Reading mutations in a minibinder for a Fic-like domain

The target is the Filamentation induced by cAMP protein Fic-like C-terminal domain-containing protein from Gammaproteobacteria.

Target sequence: MIHLPVHPKAQEIISDPVSDPVTNLLYLLEQEDLGTAQLMKALNISHRSYFRKAYLQVGLDLGLIVMTLPDKPNSRNQKYHLTSKGKQLLQQVKER

Starting binder sequence: SLARQLLTTAEMARRTDDDGEFERYQDAIDVLIMLLEREAAEEGEEARKAARELIFYVFDLLN

The predicted pose of the binder on its target:
């Protein structure tokens, strides 16, 4: 019988599904919508393909950000907007 | 030089009004950044810092 570890007042609220890289992306978008070059510079990332795959696509797939111009994904004017879900996640991180 | 090519390509991207052209310049910029950082990595820490400063200056031009 090995379930001695009964109840943890374990802090289940800290499930922490989002890595620091994506959290940093969300912080940047909290104040205003920003484009890829603006985000990459603020995050100190120089490789656009990596940034799109590891940051933007993850944020989009999780519903934490959305494109402001979804019908023109490669528009030079494309920016990203923090969703309500993204704001909630940020608030959870800030309070933890 | 890779630095000159990067700056010239970034200026062309900044001036265009066409999204297709802009995307093609962005693709070229991506390649030039990769090559510039690879070259700088072979040269040492000072070169890496200089390359990144140039790259982020280019990102400012594209804002």
């Amino acid at each position: 019988m090995i379930h001695l570890p009964v109840h943890p007042k374990a802090q289940e609220i800290i499930s922490d599904p989002v890595s620091d890289p994506v959290t940093n992306l969300l912080y940047l978008l909290e104040q205003e919508d920003l484009g890829t070059a603006q985000l990459m510079k603020a995050l100190n990332i120089s490789h656009r393909s990596y940034f799109r795959k590891a940051y933007l696509q993850v944020g989009l797939d999780l519903g934490l950000i959305v494109m402001t111009l979804p019908d023109k994904p490669n528009s030079r004017n494309q920016k990203y907007h923090l969703t309500s879900k993204g704001k909630q996640l940020l608030q959870q991180v800030k309070e933890r | 030089s890779l630095a000159r090519q990067l700056l010239t390509t970034a200026e062309m991207a900044r001036r265009t009004d066409d999204d297709g052209e802009f995307e093609r310049y962005q693709d070229a910029i991506d390649v030039l950044i990769m090559l510039l950082e690879r070259e700088a990595a072979e040269e040492g820490e000072e070169a890496r810092k200089a390359a990144r400063e140039l790259i982020f200056y280019v990102f400012d031009l594209l804002n």

All structures and binding changes described here are computed predictions, not measurements.

1. Following D17E and F22Y, the binder's predicted affinity increases relative to the starting design. Tyr22, in binder helix 2, rests against target Arg76 as the phenylalanine did, while the binder's loop residue 17 gives up a marginal contact with that arginine. Elsewhere, binder Glu23 gains a salt bridge to target Arg52. That extra charge pair may help, but neither mutation can be credited alone. This design becomes the incumbent, the best so far and the parent of the next.

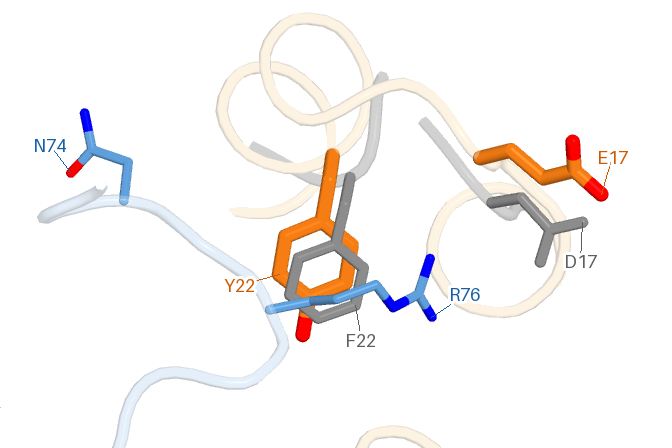
F22Y and D17E near target Asn74 and Arg76, with old side chains gray, new ones orange and target residues blue. In every panel, a dashed line is a polar contact in that particular model; only those that persist from model to model count as bonds in the text.

2. If you make Y22F, R52K and F59E in the incumbent, predicted binding goes down sharply. No reliable complex emerges, so we can reason only from the old contacts. In binder helix 3, Arg52 hydrogen-bonds to target Asn44 and Ser46, and Phe59 lies against target Ala37, Met40, Lys41 and Ser46. Putting a carboxylate on that partly nonpolar patch is a plausible cost, though it is not tested alone.

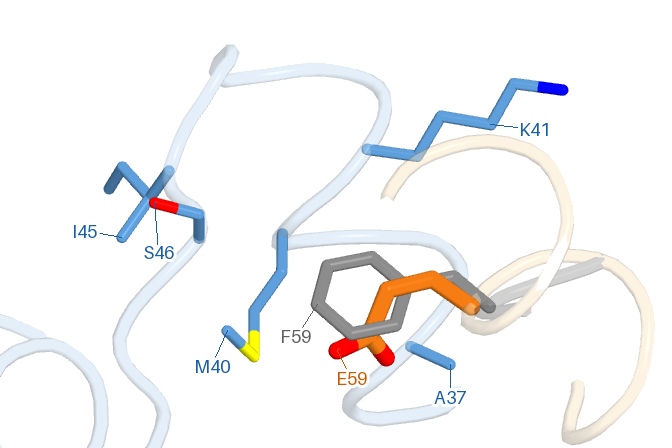
F59E overlaid on the earlier pose, beside target Ala37, Met40, Lys41, Ile45 and Ser46.

3. When introduced into the incumbent, D19E, Y22D and F59H severely impair predicted binding, and the binder's placement becomes uncertain. Beforehand, binder Asp19 touches target Ser75, Tyr22 meets target Arg76, and Phe59 covers the patch around target Met40. Aspartate lacks tyrosine's broad face and histidine is more polar than phenylalanine, so poorer packing is a reasonable inference.

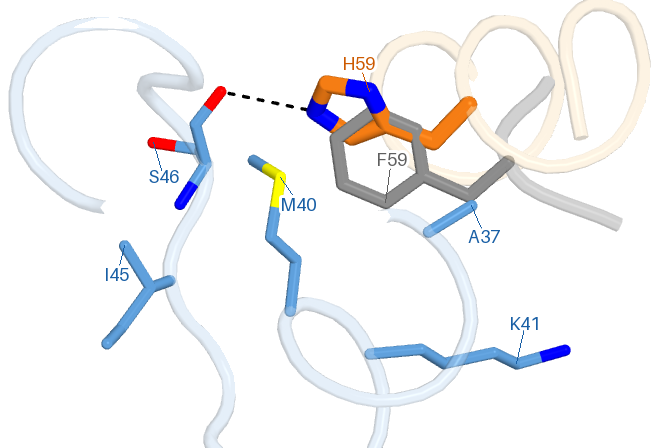
F59H with target Ala37, Met40, Lys41, Ile45 and Ser46.

4. In the D19H and E37Q variant, predicted recognition of the target is far poorer than in the incumbent, with no dependable bound structure. The incumbent's Glu37, in helix 2, hydrogen-bonds to target Ser46 and His47. Glutamine keeps the length but drops the charge, which could weaken those bonds. A bulkier histidine next to target Ser75 may also contribute.

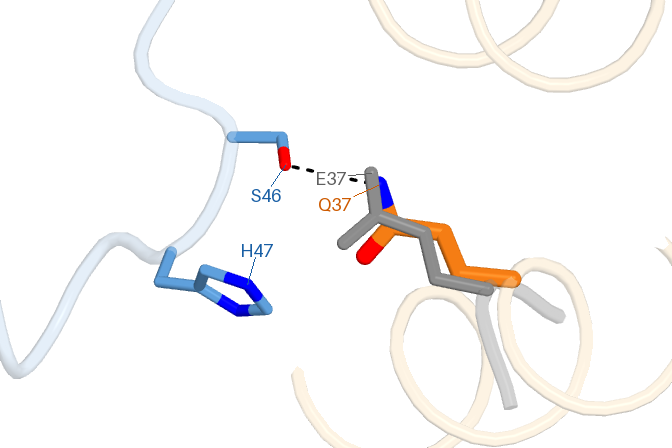
E37Q beside target Ser46 and His47.

5. Checked in silico, Q26I with E37W looks like a major downgrade from the incumbent. Binder Gln26 ordinarily leans on target Arg48, and isoleucine substitutes a shorter, branched shape. Tryptophan cannot reproduce a carboxylate's hydrogen bonds to target Ser46 and His47. Either could matter, but the variant is not placed well enough to tell.

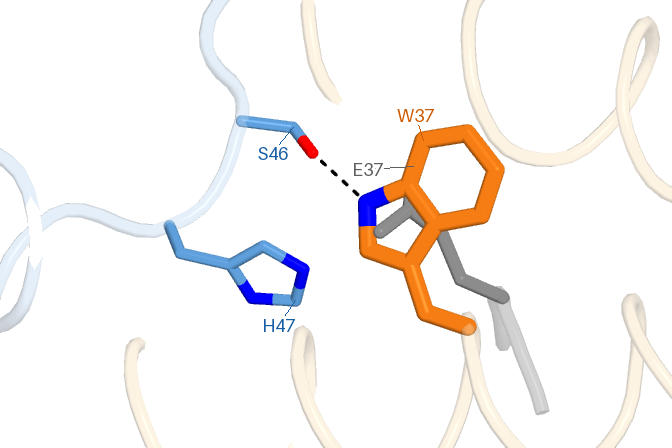
E37W beside target Ser46 and His47.

6. Assessed with D30E and D60M, the binder is predicted to underperform the incumbent by a wide margin. Both aspartates form salt bridges, Asp30 from binder helix 2 to target Arg48 and Asp60 from helix 3 to target Lys41. Glutamate keeps the charge but reaches farther, whereas methionine removes it. Without a trustworthy complex, we cannot separate altered geometry from lost charge.

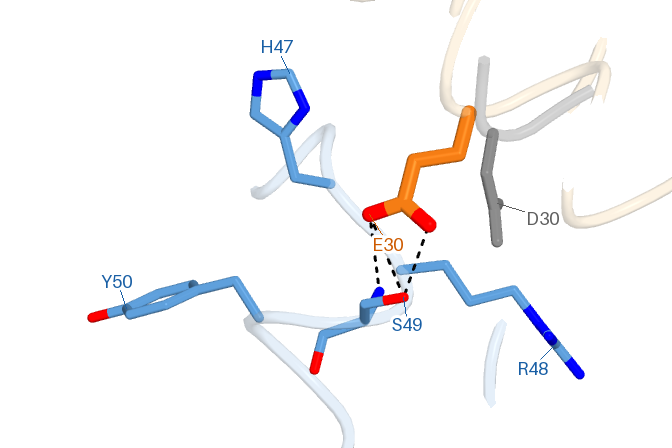
D30E with target His47, Arg48, Ser49 and Tyr50.

7. Following A10G and D27N, predicted affinity increases over the incumbent. Position 10, in binder helix 1, has no lasting target contact before or after. In helix 2, Asn27 replaces a salt bridge to target Arg48 with a hydrogen bond. Binder Glu23 and Asp30 already pair with that arginine, so a third acid may be unnecessary. Binder Asp19 also gains a hydrogen bond to the backbone of target Arg76, while Glu23 loses its bridge to target Arg52. Both mutations pass into the new incumbent, their separate effects unknown.

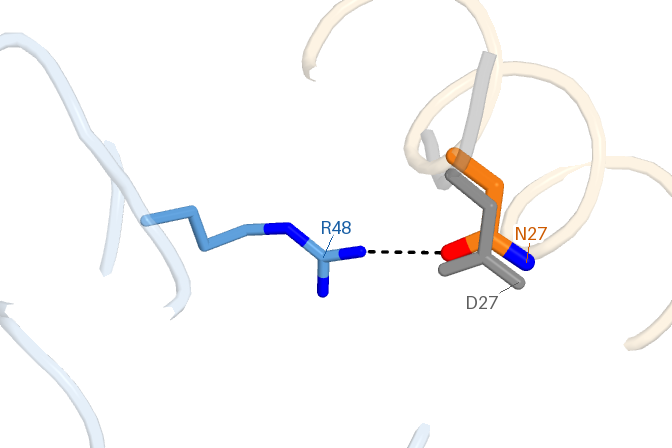
D27N next to target Arg48.

8. If you make D19N and E37R in this new incumbent, predicted binding goes down steeply, leaving no credible docked arrangement. Binder Asp19 had contacted target Ser75 and the Arg76 backbone, and Glu37 had bonded to target Ser46 and His47. Neutralizing one acid and reversing the other's charge probably suits this basic target surface poorly.

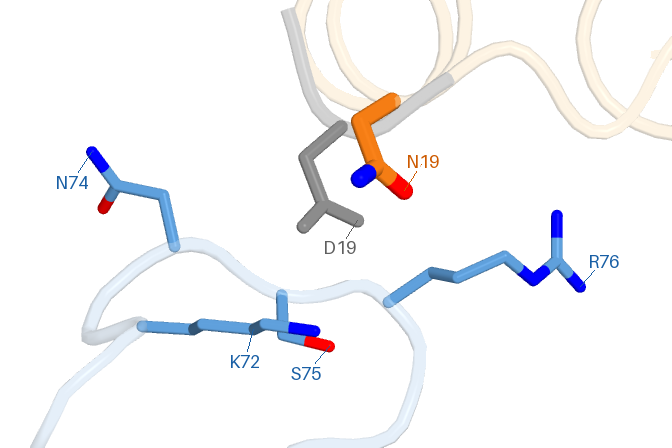
D19N overlaid on the earlier pose, near target Lys72, Asn74, Ser75 and Arg76.

9. When introduced together, E17F and D30S greatly impair modelled binding relative to the incumbent. The binder's Glu17 only grazes target Arg76, whereas its Asp30 both presses against target Arg48 and pairs with its charge. A short, neutral serine cannot keep that salt bridge, making it the likelier culprit, although the new contacts cannot be established.

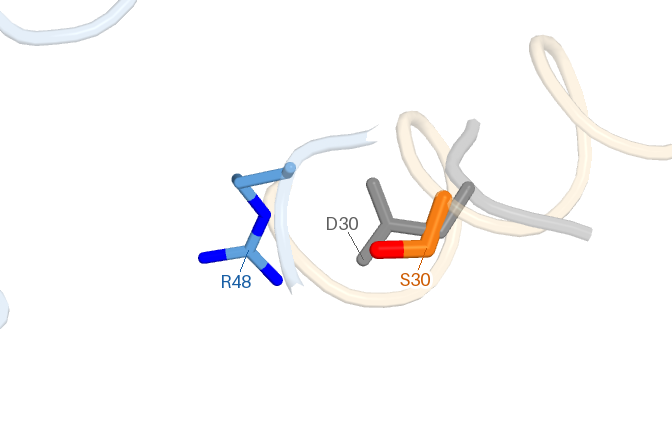
D30S overlaid on the earlier pose, next to target Arg48.

10. In the I33A, I55F and F56R variant, predicted recognition is much poorer than in the incumbent, and no clear binding mode appears. Binder Ile33 and Ile55 originally touch target Ser46, while Phe56 lies across target Lys41, Asn44 and Ile45. Shrinking one isoleucine and enlarging the other may spoil the fit, and the arginine would bring positive charge near the target's lysine.

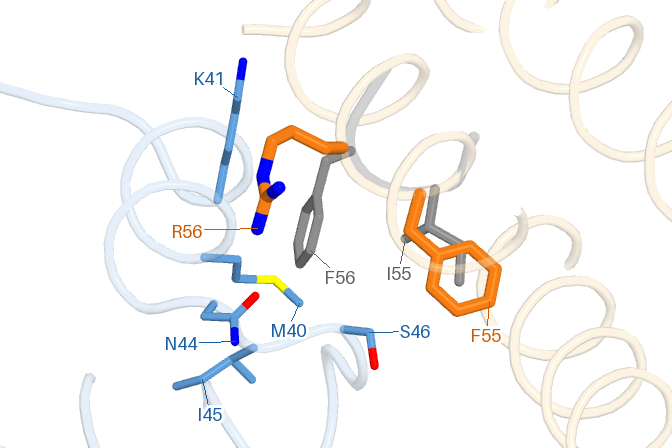
F56R and I55F overlaid on the earlier pose, with target Met40, Lys41, Asn44, Ile45 and Ser46.

11. Checked computationally, R52A with F56Y looks like a large downgrade from the incumbent. Binder Ala52 loses the arginine's hydrogen bonds to target Asn44 and Ser46. Binder Tyr56 still touches target Lys41 and Asn44 and adds a hydrogen bond to the Asn44 backbone, but no longer contacts Ile45. The added bond apparently fails to offset the truncation at 52, the changed ring packing, or both.

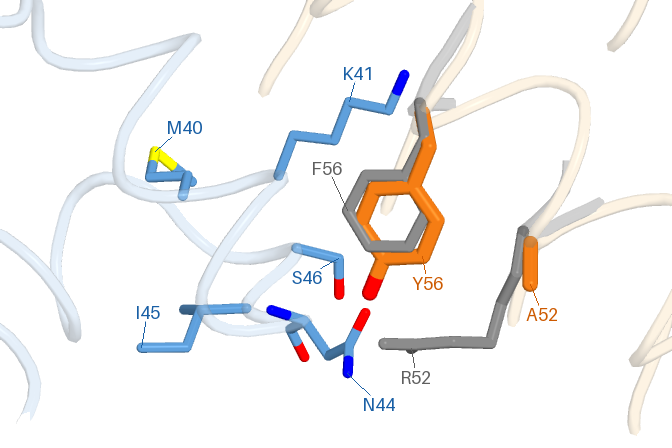
F56Y and R52A with target Met40, Lys41, Asn44, Ile45 and Ser46.

12. Assessed with N27L and E37Q, the binder falls far short of the incumbent in predicted binding, and its position is unresolved. Leucine cannot supply the hydrogen bond that binder Asn27 makes to target Arg48, and glutamine again removes the charge facing target Ser46 and His47. E37Q has now fared badly with two different partners, which suggests, without proving, that this charge matters.

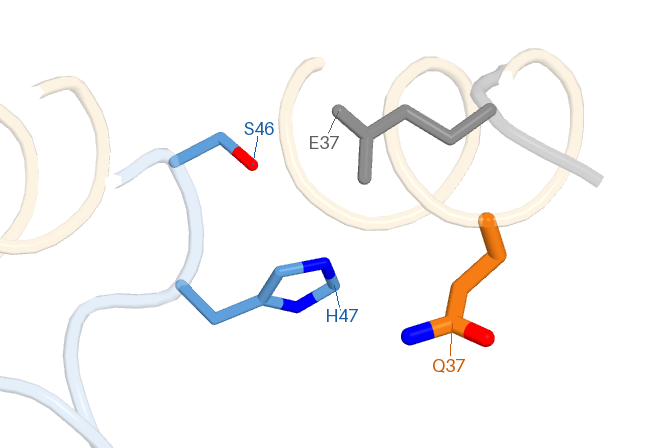
E37Q overlaid on the earlier pose, beside target Ser46 and His47.

13. Following F56V and D60A, expected affinity decreases relative to the incumbent. Binder Val56 retains contact with target Lys41 but not Asn44 or Ile45, and Ala60 touches that lysine without a salt bridge. Nearby contacts shift: binder Leu62 and Asn63 engage target Ala37, Asn63 leaves target Gln38, and binder Arg52 trades its bond to the target Asn44 backbone for packing on that residue. Valine's smaller footprint is one plausible reason for the decline.

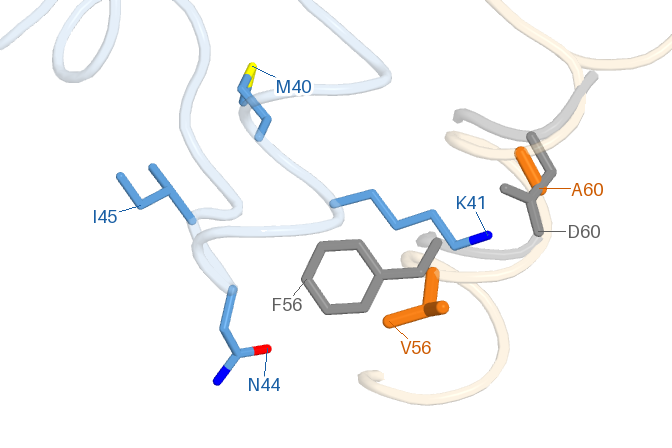
F56V and D60A with target Met40, Lys41, Asn44 and Ile45.

14. If you make Y22H and D30Q in the incumbent, computed binding goes down heavily, with no convincing complex to inspect. Histidine offers target Arg76 a smaller ring than binder Tyr22 does. Glutamine could hydrogen-bond to target Arg48 but cannot replace the salt bridge from binder Asp30. The hold on both arginines may therefore suffer.

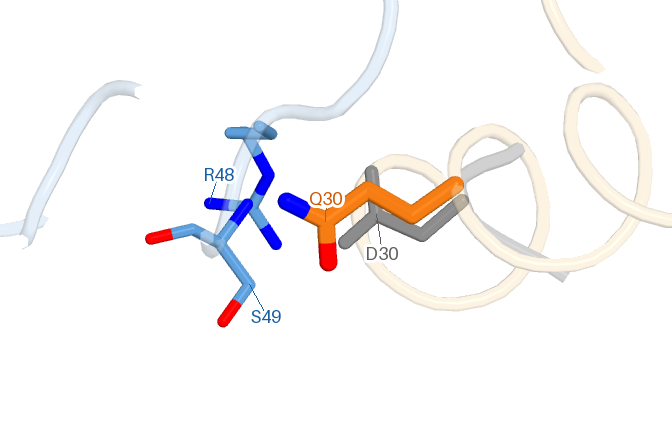
D30Q overlaid on the earlier pose, near target Arg48 and Ser49.

15. When introduced into the incumbent, L2I, R52K and D60G improve predicted binding. Binder position 2 makes no stable target contact either way. Lys52 loses the arginine's hydrogen bonds and only brushes target Ser46, while Gly60 gives up the salt bridge and scarcely meets target Lys41. New packing appears between binder Glu17 and target Arg76, Glu37 and target His47, and Phe56 and target Ser46, while binder Ile33 and Asn63 release target Ser46 and Gln38, respectively. The binder may settle differently, but the contacts do not clearly explain the gain. All three mutations are carried forward.

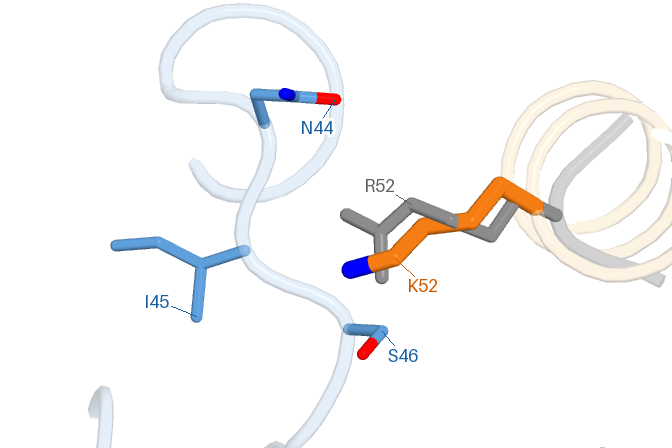
R52K with target Asn44, Ile45 and Ser46.

16. In the D30Y, K52R and L62M variant, predicted recognition is far poorer than in the incumbent, and the bound arrangement is uncertain. Binder Arg52 restores a residue that earlier incumbents tolerate, and Met62 replaces a loop leucine resting on target Ala37. Suspicion falls mainly on binder Tyr30, a bulky neutral ring where aspartate had paired with target Arg48, although its effect is not isolated.

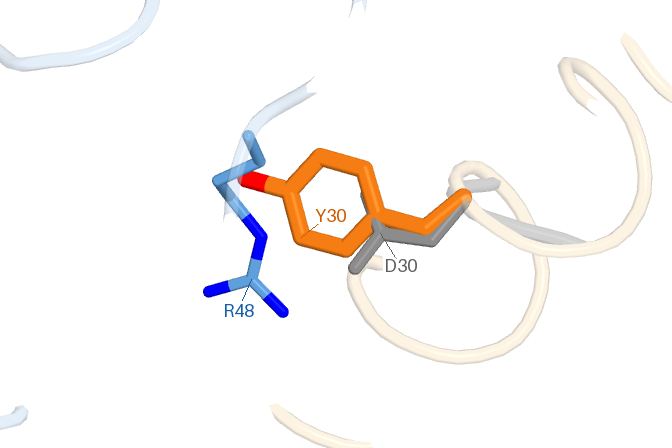
D30Y overlaid on the earlier pose, next to target Arg48.

The best design overall is design 15, which carries L2I, A10G, D17E, F22Y, D27N, R52K and D60G. It is predicted to bind far better than the starting design, and its interface is modelled with confidence.

Final binder sequence: SIARQLLTTGEMARRTEDDGEYERYQNAIDVLIMLLEREAAEEGEEARKAAKELIFYVFGLLN

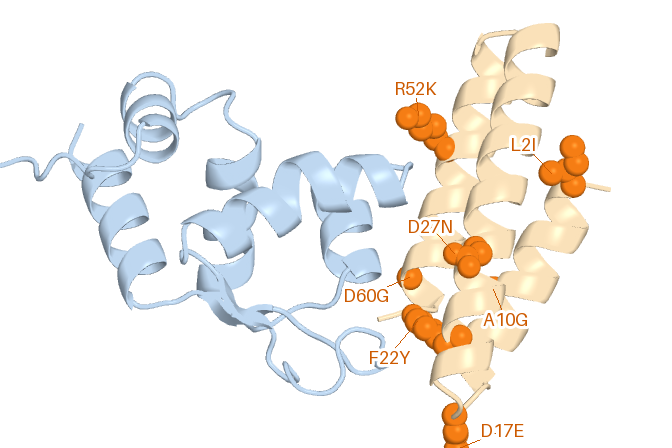
The whole final complex, with the target pale blue, the binder pale orange and side chains that differ from the start as orange spheres.

What does this target want from a binder? Every variant combines mutations, so the preferences at single positions are inferences. Along binder helix 2, the predictions favor well-placed acids: Glu23 and Asp30 for target Arg48, Glu37 for target Ser46 and His47, and Asp19 for target Ser75 and the Arg76 backbone. Every design that replaces Asp19, Asp30 or Glu37 fares far worse, even when an aspartate becomes glutamate, so reach may matter as well as charge. Neutral, polar Gln26 and Asn27 complete the binder's hold on target Arg48.

The predictions also favor aromatic packing, with binder Tyr22 against target Arg76, Phe56 across target Lys41 and Asn44 to Ser46, and Phe59 on the patch around target Ala37 and Met40. Aliphatic Ile55 and Leu62 on the binder add contacts with target Ser46 and Ala37, and the binder's loop backbone at Thr16 and Glu17 hydrogen-bonds to target Arg76. By contrast, the original hydrogen bonds at binder position 52 and the salt bridge at 60 appear dispensable, at least in the final combination.

On these predictions, avoid neutralizing or resizing the binder's acids at 19, 30 and 37, and avoid swapping its phenylalanines at 56 and 59 for smaller, more polar or charged side chains.